# Designing a nanobody against a Desulfovibrionaceae UspA domain-containing protein

The surface this nanobody covers on the UspA domain-containing protein from Desulfovibrionaceae is a stretch of β-strands and an adjoining loop that leads out of a helix. It offers exposed backbone for hydrogen bonding, with aliphatic side chains set among charged ones.

Target sequence: MEIKRILLPVDGSKSSLTAAGEAASLANIFTADVLLVHCNEVFPNLKQHLDYAREVAKLSNEILGPARDILQDHNIRYVERVVDGSPAEEIAELARREKCDLIVMSSRGRTVLEGLLLGSVTQRVLKLAPCRVLVIPAGS

Starting nanobody: EVQLVESGGGLVQAGGSLGLSCSASGLTLSDYYNGWYRQAPGKQREFVARINSLGGTSYADTVKGRFTISRDNAKNTVYLQMNSLKPEDTAVYYCSSGRPFEEDYWGQGTLVTVSS

All structures and outcomes here are computed, and none comes from a laboratory measurement. Numbering is sequential along each chain and follows no antibody scheme. Residues belong to the binder unless marked as the target's. Each variant is built on, and compared with, the best design so far, called the baseline.

## T28I+R99L

T28 in CDR1 has no stable target contact, and R99 in CDR3 hydrogen-bonds to target R77 through its backbone. The variant is more likely to bind, by the model, and becomes the baseline. I28 still has no stable contact, and L99 keeps the backbone bond. The contacts don't explain the gain, though removing a positive charge near target R77 may help.

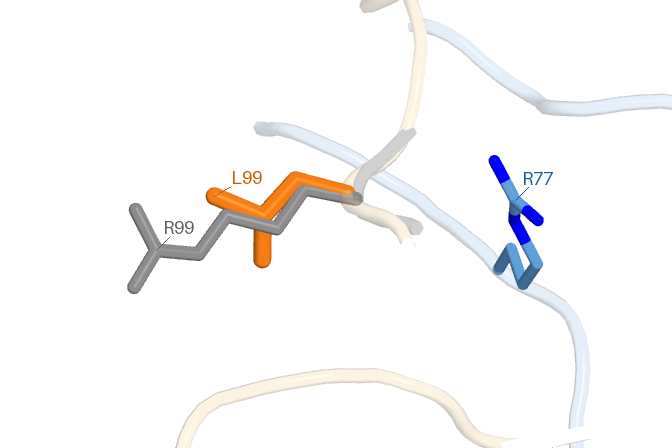
R99L beside target R77, with the old side chain gray, the new one orange and the target blue. In every panel, a dashed line is a polar contact in that particular model; the text goes by what most predictions agree on, which may be fewer bonds.

## Y33Q+N52H

Y33 in CDR1 hydrogen-bonds to the backbone of target I76 and lies against target R77, while N52 in CDR2 hydrogen-bonds to target N75. The model finds binding far less likely and cannot place the nanobody confidently. Glutamine lacks tyrosine's flat face, and histidine may not reproduce asparagine's bonding geometry.

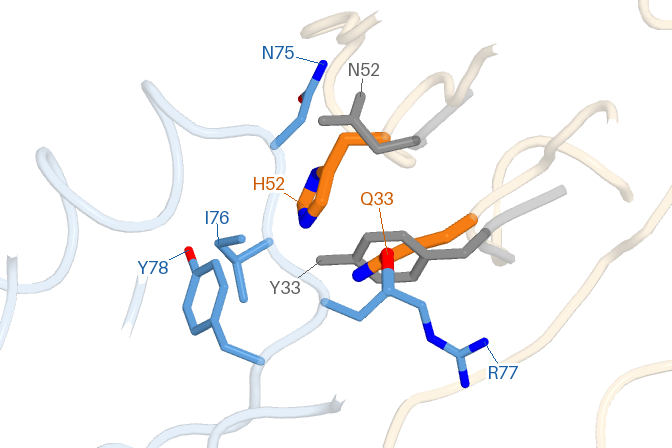
Y33Q+N52H near target N75, I76, R77 and Y78.

## L99F+F101Y

L99 makes its backbone bond to target R77. F101 in CDR3 nestles among target R5, D33, V34, L35, V79 and E98, with its backbone bonded to target D33. Predicted binding becomes far less likely, with no reliable pose. The site may lack room for tyrosine's hydroxyl, although the ring at 99 could also contribute.

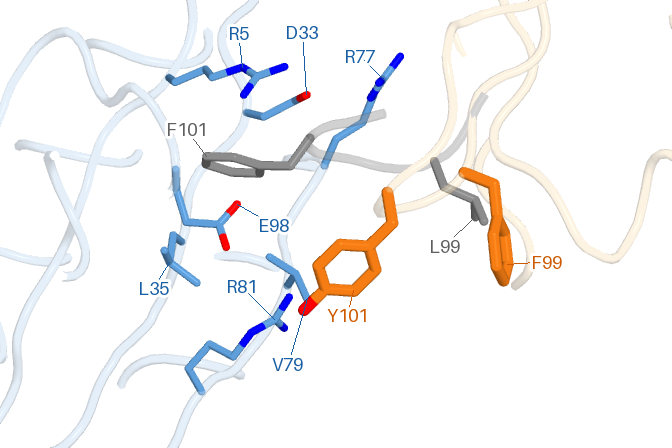
L99F+F101Y overlaid on the baseline pose, near target R5, D33, L35, R77 and V79.

## R50V+N52V

In CDR2, R50 hydrogen-bonds to the backbone of target N75 and leans on target R77. N52 also bonds to target N75. By the model, this variant is far less likely to bind, and its placement is uncertain. Valine side chains cannot hydrogen-bond, so the target loop probably loses polar partners.

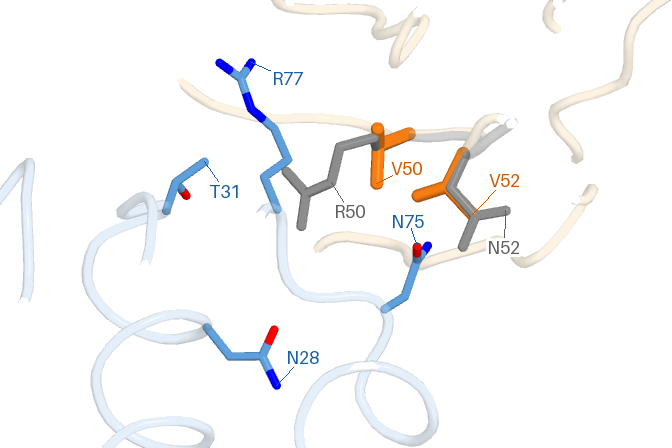
R50V+N52V on the baseline pose, with target N28, T31, N75 and R77.

## R50H+T57S+G98A

R50 and the backbone of T57 both bond to target N75, while G98 in CDR3 grazes target R77. Binding is computed to be much less likely. No dependable complex emerges, but histidine may fall short of arginine's reach, and alanine could crowd the base of CDR3.

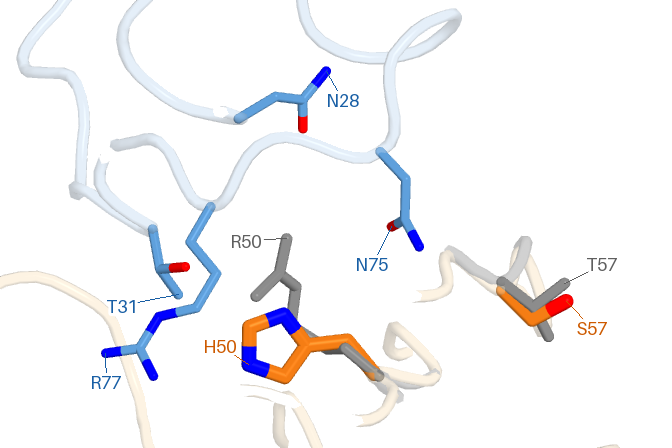
R50H+T57S on the baseline pose, with target N28, T31, N75 and R77.

## S58P+L99Y

S58 in CDR2 rests against target N75, and L99 bonds to target R77. The model rates the pair less likely to bind. P58 still touches target N75, but Y99 trades the backbone bond for contact with target V79. The bonds from Y33 to target I76 and from G56 to target N75 also disappear, suggesting that the new packing cannot make up for lost hydrogen bonds.

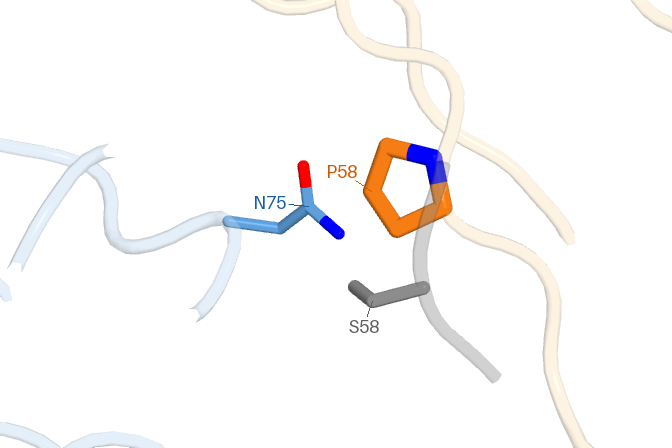
S58P beside target N75.

## Y33G+T57S

Y33 engages target I76 and R77, and the backbone of T57 bonds to target N75. The result is far less likely to bind, by the model, and has no clear pose. Losing the whole aromatic side chain seems a likelier cause than losing threonine's methyl group, though neither is tested alone.

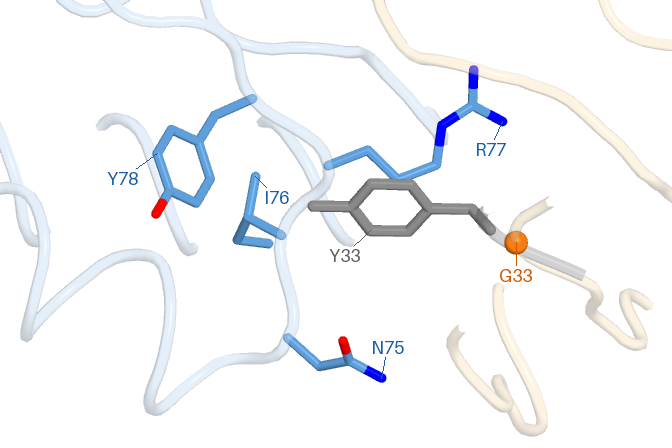
Y33G near target N75, I76, R77 and Y78.

## Y33M+L99N+F101R

Y33 and L99 both contact target R77, and F101 covers the strand patch around target L35 and V79. The modelled likelihood of binding falls sharply, leaving the pose unresolved. Both aromatic rings are gone, and arginine would put a positive charge near aliphatic side chains and target R5.

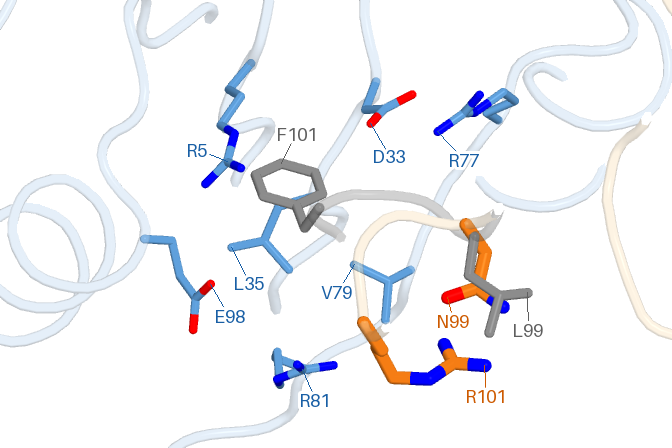
L99N+F101R on the baseline pose, near target R5, D33, L35, R77 and V79.

## P100E+F101V

P100 sits against target D33, R77 and Y78, next to the patch under F101. The prediction makes binding far less likely and yields no trustworthy placement. Glutamate gives up proline's rigidity and may repel target D33, while valine is probably too small to cover the patch.

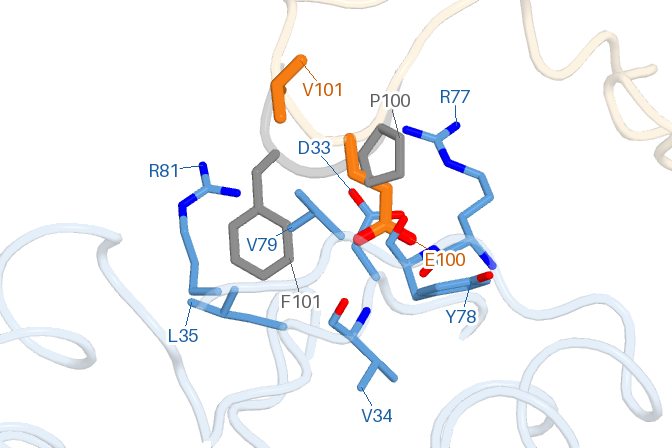
P100E+F101V on the baseline pose, near target D33, L35, R77, Y78 and V79.

## Y33W+S53T+G56R

Y33 bonds to target I76 and touches target R77. In CDR2, S53 has no lasting contact, and the backbone of G56 bonds to target N75. This combination is more likely to bind, by the model, and all three mutations carry forward.

W33 gives up the hydrogen bond but spreads across target N75, I76 and R77. R56 bonds to the backbone of target Q72 and D73 and touches target D73 and N75. T53 remains uninvolved, while R50 loses its packing with target R77, as does S58 with target N75. The broader ring may help, and so may arginine's fit to the exposed carbonyls typical of a helix end.

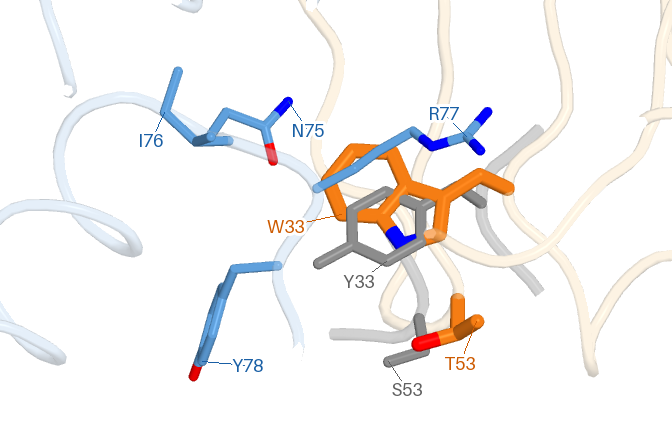
Y33W+S53T with target N75, I76, R77 and Y78.

## S58K+L99F+D104S

S58 now hydrogen-bonds to target N75. Target R77 is held by the backbone of L99 and by a salt bridge from D104 in CDR3. Binding is much less likely in the model, which settles on no pose. Losing the salt bridge is a plausible cause, though the larger side chains at 58 and 99 may share responsibility.

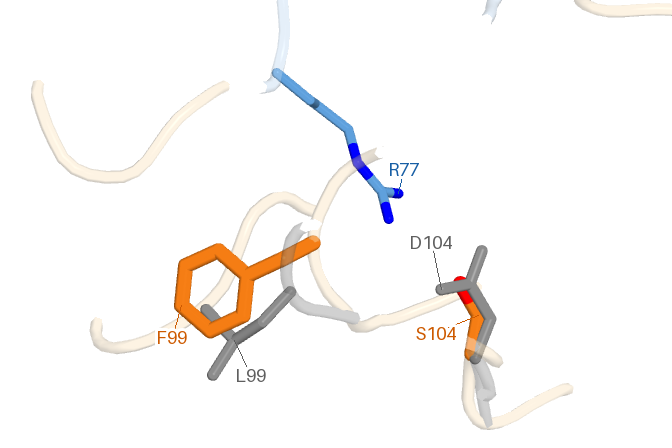
L99F+D104S on the baseline pose, beside target R77.

## W33L+R56F

W33 covers the target loop, and R56 bonds to the helix end. The model scores this variant far less likely to bind, without a credible complex. Leucine presumably covers less of the loop, and phenylalanine cannot replace arginine's hydrogen bonds.

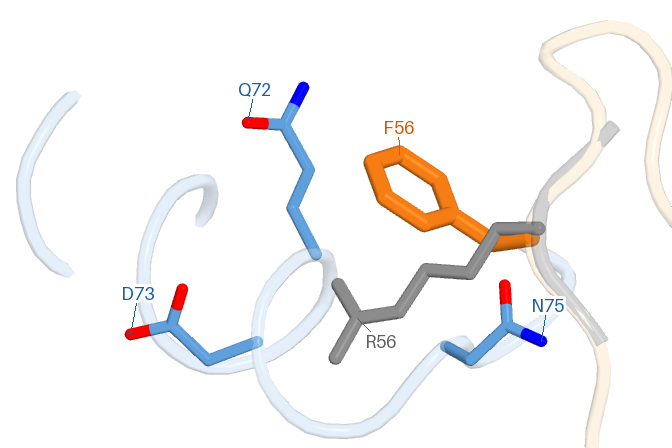
R56F on the baseline pose, with target Q72, D73 and N75.

## R56L+F101Y+E102Q

R56 bonds to target Q72 and D73, F101 fills the strand patch, and E102 only brushes target R5. Computed binding is far less likely, and the pose is undetermined. F101Y again accompanies a large drop, which casts suspicion on its hydroxyl, but the variant also gives up R56's bonding groups and a negative charge near target R5.

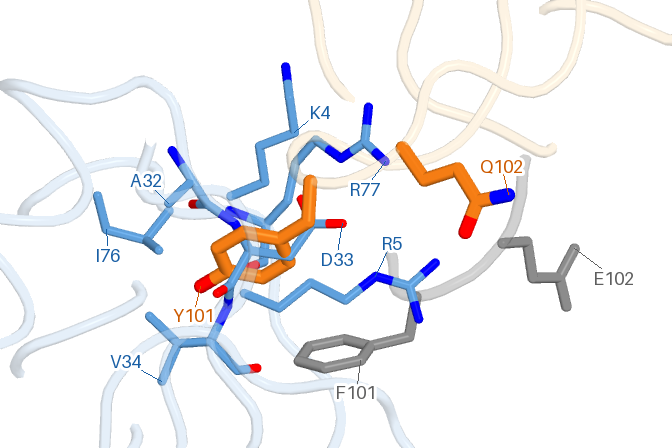
F101Y+E102Q on the baseline pose, near target K4, R5, D33 and V34.

## G98W+D104P

G98 lightly touches target R77, the salt-bridge partner of D104. These mutations leave the nanobody much less likely to bind, by the model, with no firm placement. Proline removes the charge and constrains the backbone, while tryptophan may not fit where glycine sits.

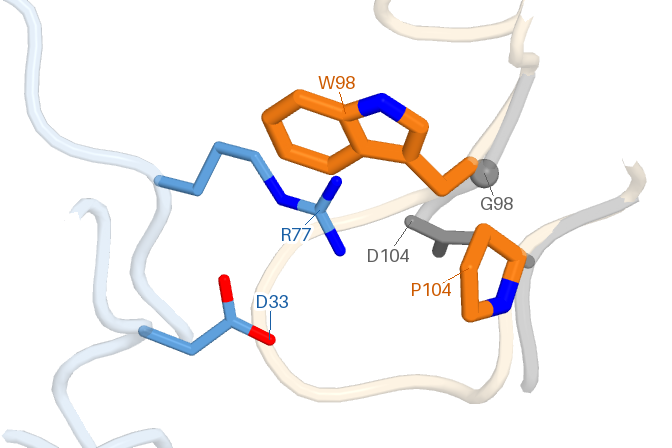
G98W+D104P on the baseline pose, with target D33 and R77.

## L54A+S58Q

L54 in CDR2 has no persistent contact, and S58 bonds to target N75. The model judges this variant more likely to bind, making it the baseline. Q58 bonds instead to target N28 on a helix, A54 stays out of steady contact, and R56 loses its packing against target D73. Glutamine's longer reach may explain the gain, although an indirect effect of A54 remains possible.

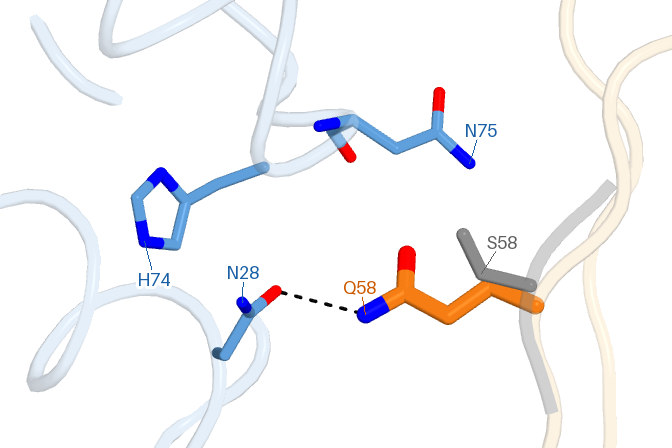
S58Q with target N28, H74 and N75.

## T57V+G98S+P100E

T57 and G98 skim target N75 and R77, respectively, while P100 fits against target D33, R77, Y78 and V79. Binding is predicted to be far less likely, and no convincing pose results. P100E appears in another large drop, consistent with a preference for proline here, though it is not isolated.

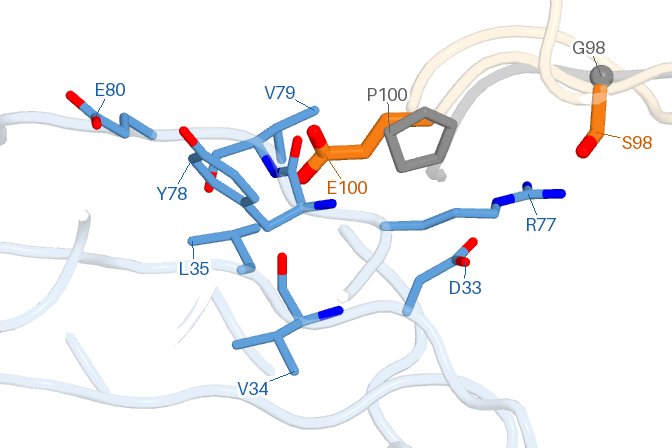
G98S+P100E on the baseline pose, near target D33, R77, Y78 and V79.

## R56K+F101E

R56 bonds to the helix end and touches target N75, and F101 occupies the strand patch. By the model, the chance of binding drops steeply, with no secure placement. Glutamate probably suits neither the aliphatic surface nor the nearby acids, target D33 and E98. Lysine keeps the charge at 56 but may not match arginine's bonding.

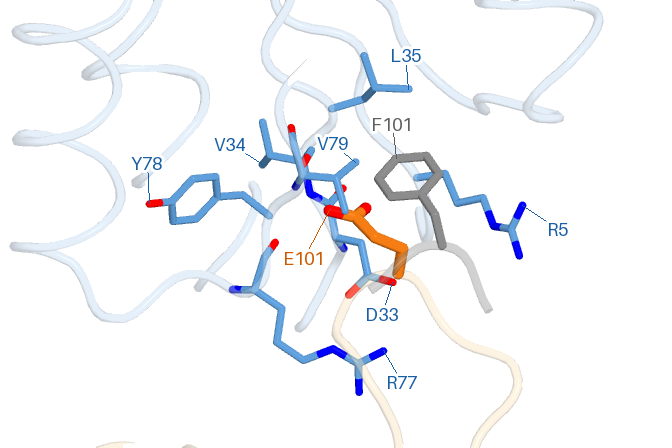
F101E on the baseline pose, near target R5, D33, V34, L35 and V79.

## R56G+L99R

Both mutations restore starting residues. R56 bonds to target Q72 and D73, and the backbone of L99 bonds to target R77. The reversion is less likely to bind, by the model. G56 only grazes target N75, while R99 keeps the backbone bond. The cost could come from the lost helix contacts, the restored charge near target R77, or both.

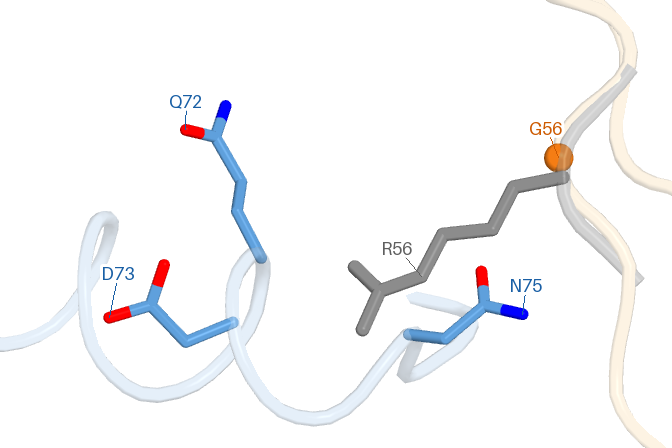
R56G with target Q72, D73 and N75.

## The final design

The overall best design carries T28I+Y33W+S53T+L54A+G56R+S58Q+R99L. By the model, it is far more likely to bind than the start. Its interface is confidently predicted and includes framework F47 against target T31.

Final sequence: EVQLVESGGGLVQAGGSLGLSCSASGLILSDYWNGWYRQAPGKQREFVARINTAGRTQYADTVKGRFTISRDNAKNTVYLQMNSLKPEDTAVYYCSSGLPFEEDYWGQGTLVTVSS

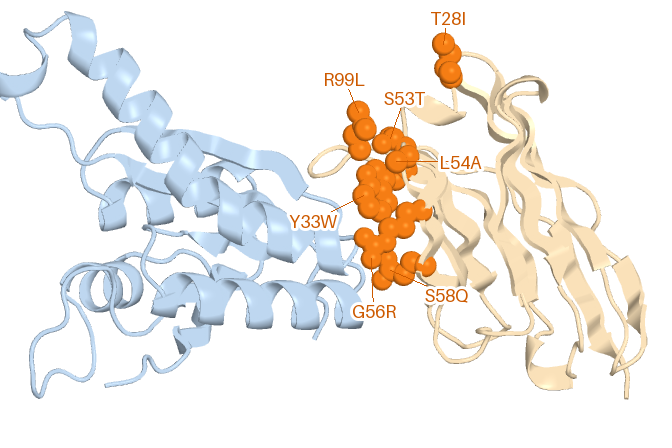
The final complex, with the target pale blue, the binder pale orange and side chains that differ from the start as orange spheres.

## What this target wants from a binder

Every variant combines mutations, so preferences at single positions are inferences. On the target's strands, the predictions favor a rigid P100 followed by the nonpolar ring of F101. Around target R77, they favor an acid at 104 and a backbone bond from 99, where leucine appears suitable.

Along the target loop, they favor a broad aromatic at 33, with R50 and N52 hydrogen-bonding to target N75, even though R50 sits near the like charge of target R77. Long polar side chains suit the helices: R56 reaches the backbone of target Q72 and D73, and Q58 reaches target N28.

The predictions argue against nonaromatic residues at 33, valines at 50 and 52, enlarging G98, glutamate at 100, and losing the acid at 104. They also disfavor making F101 smaller, charged or hydroxylated.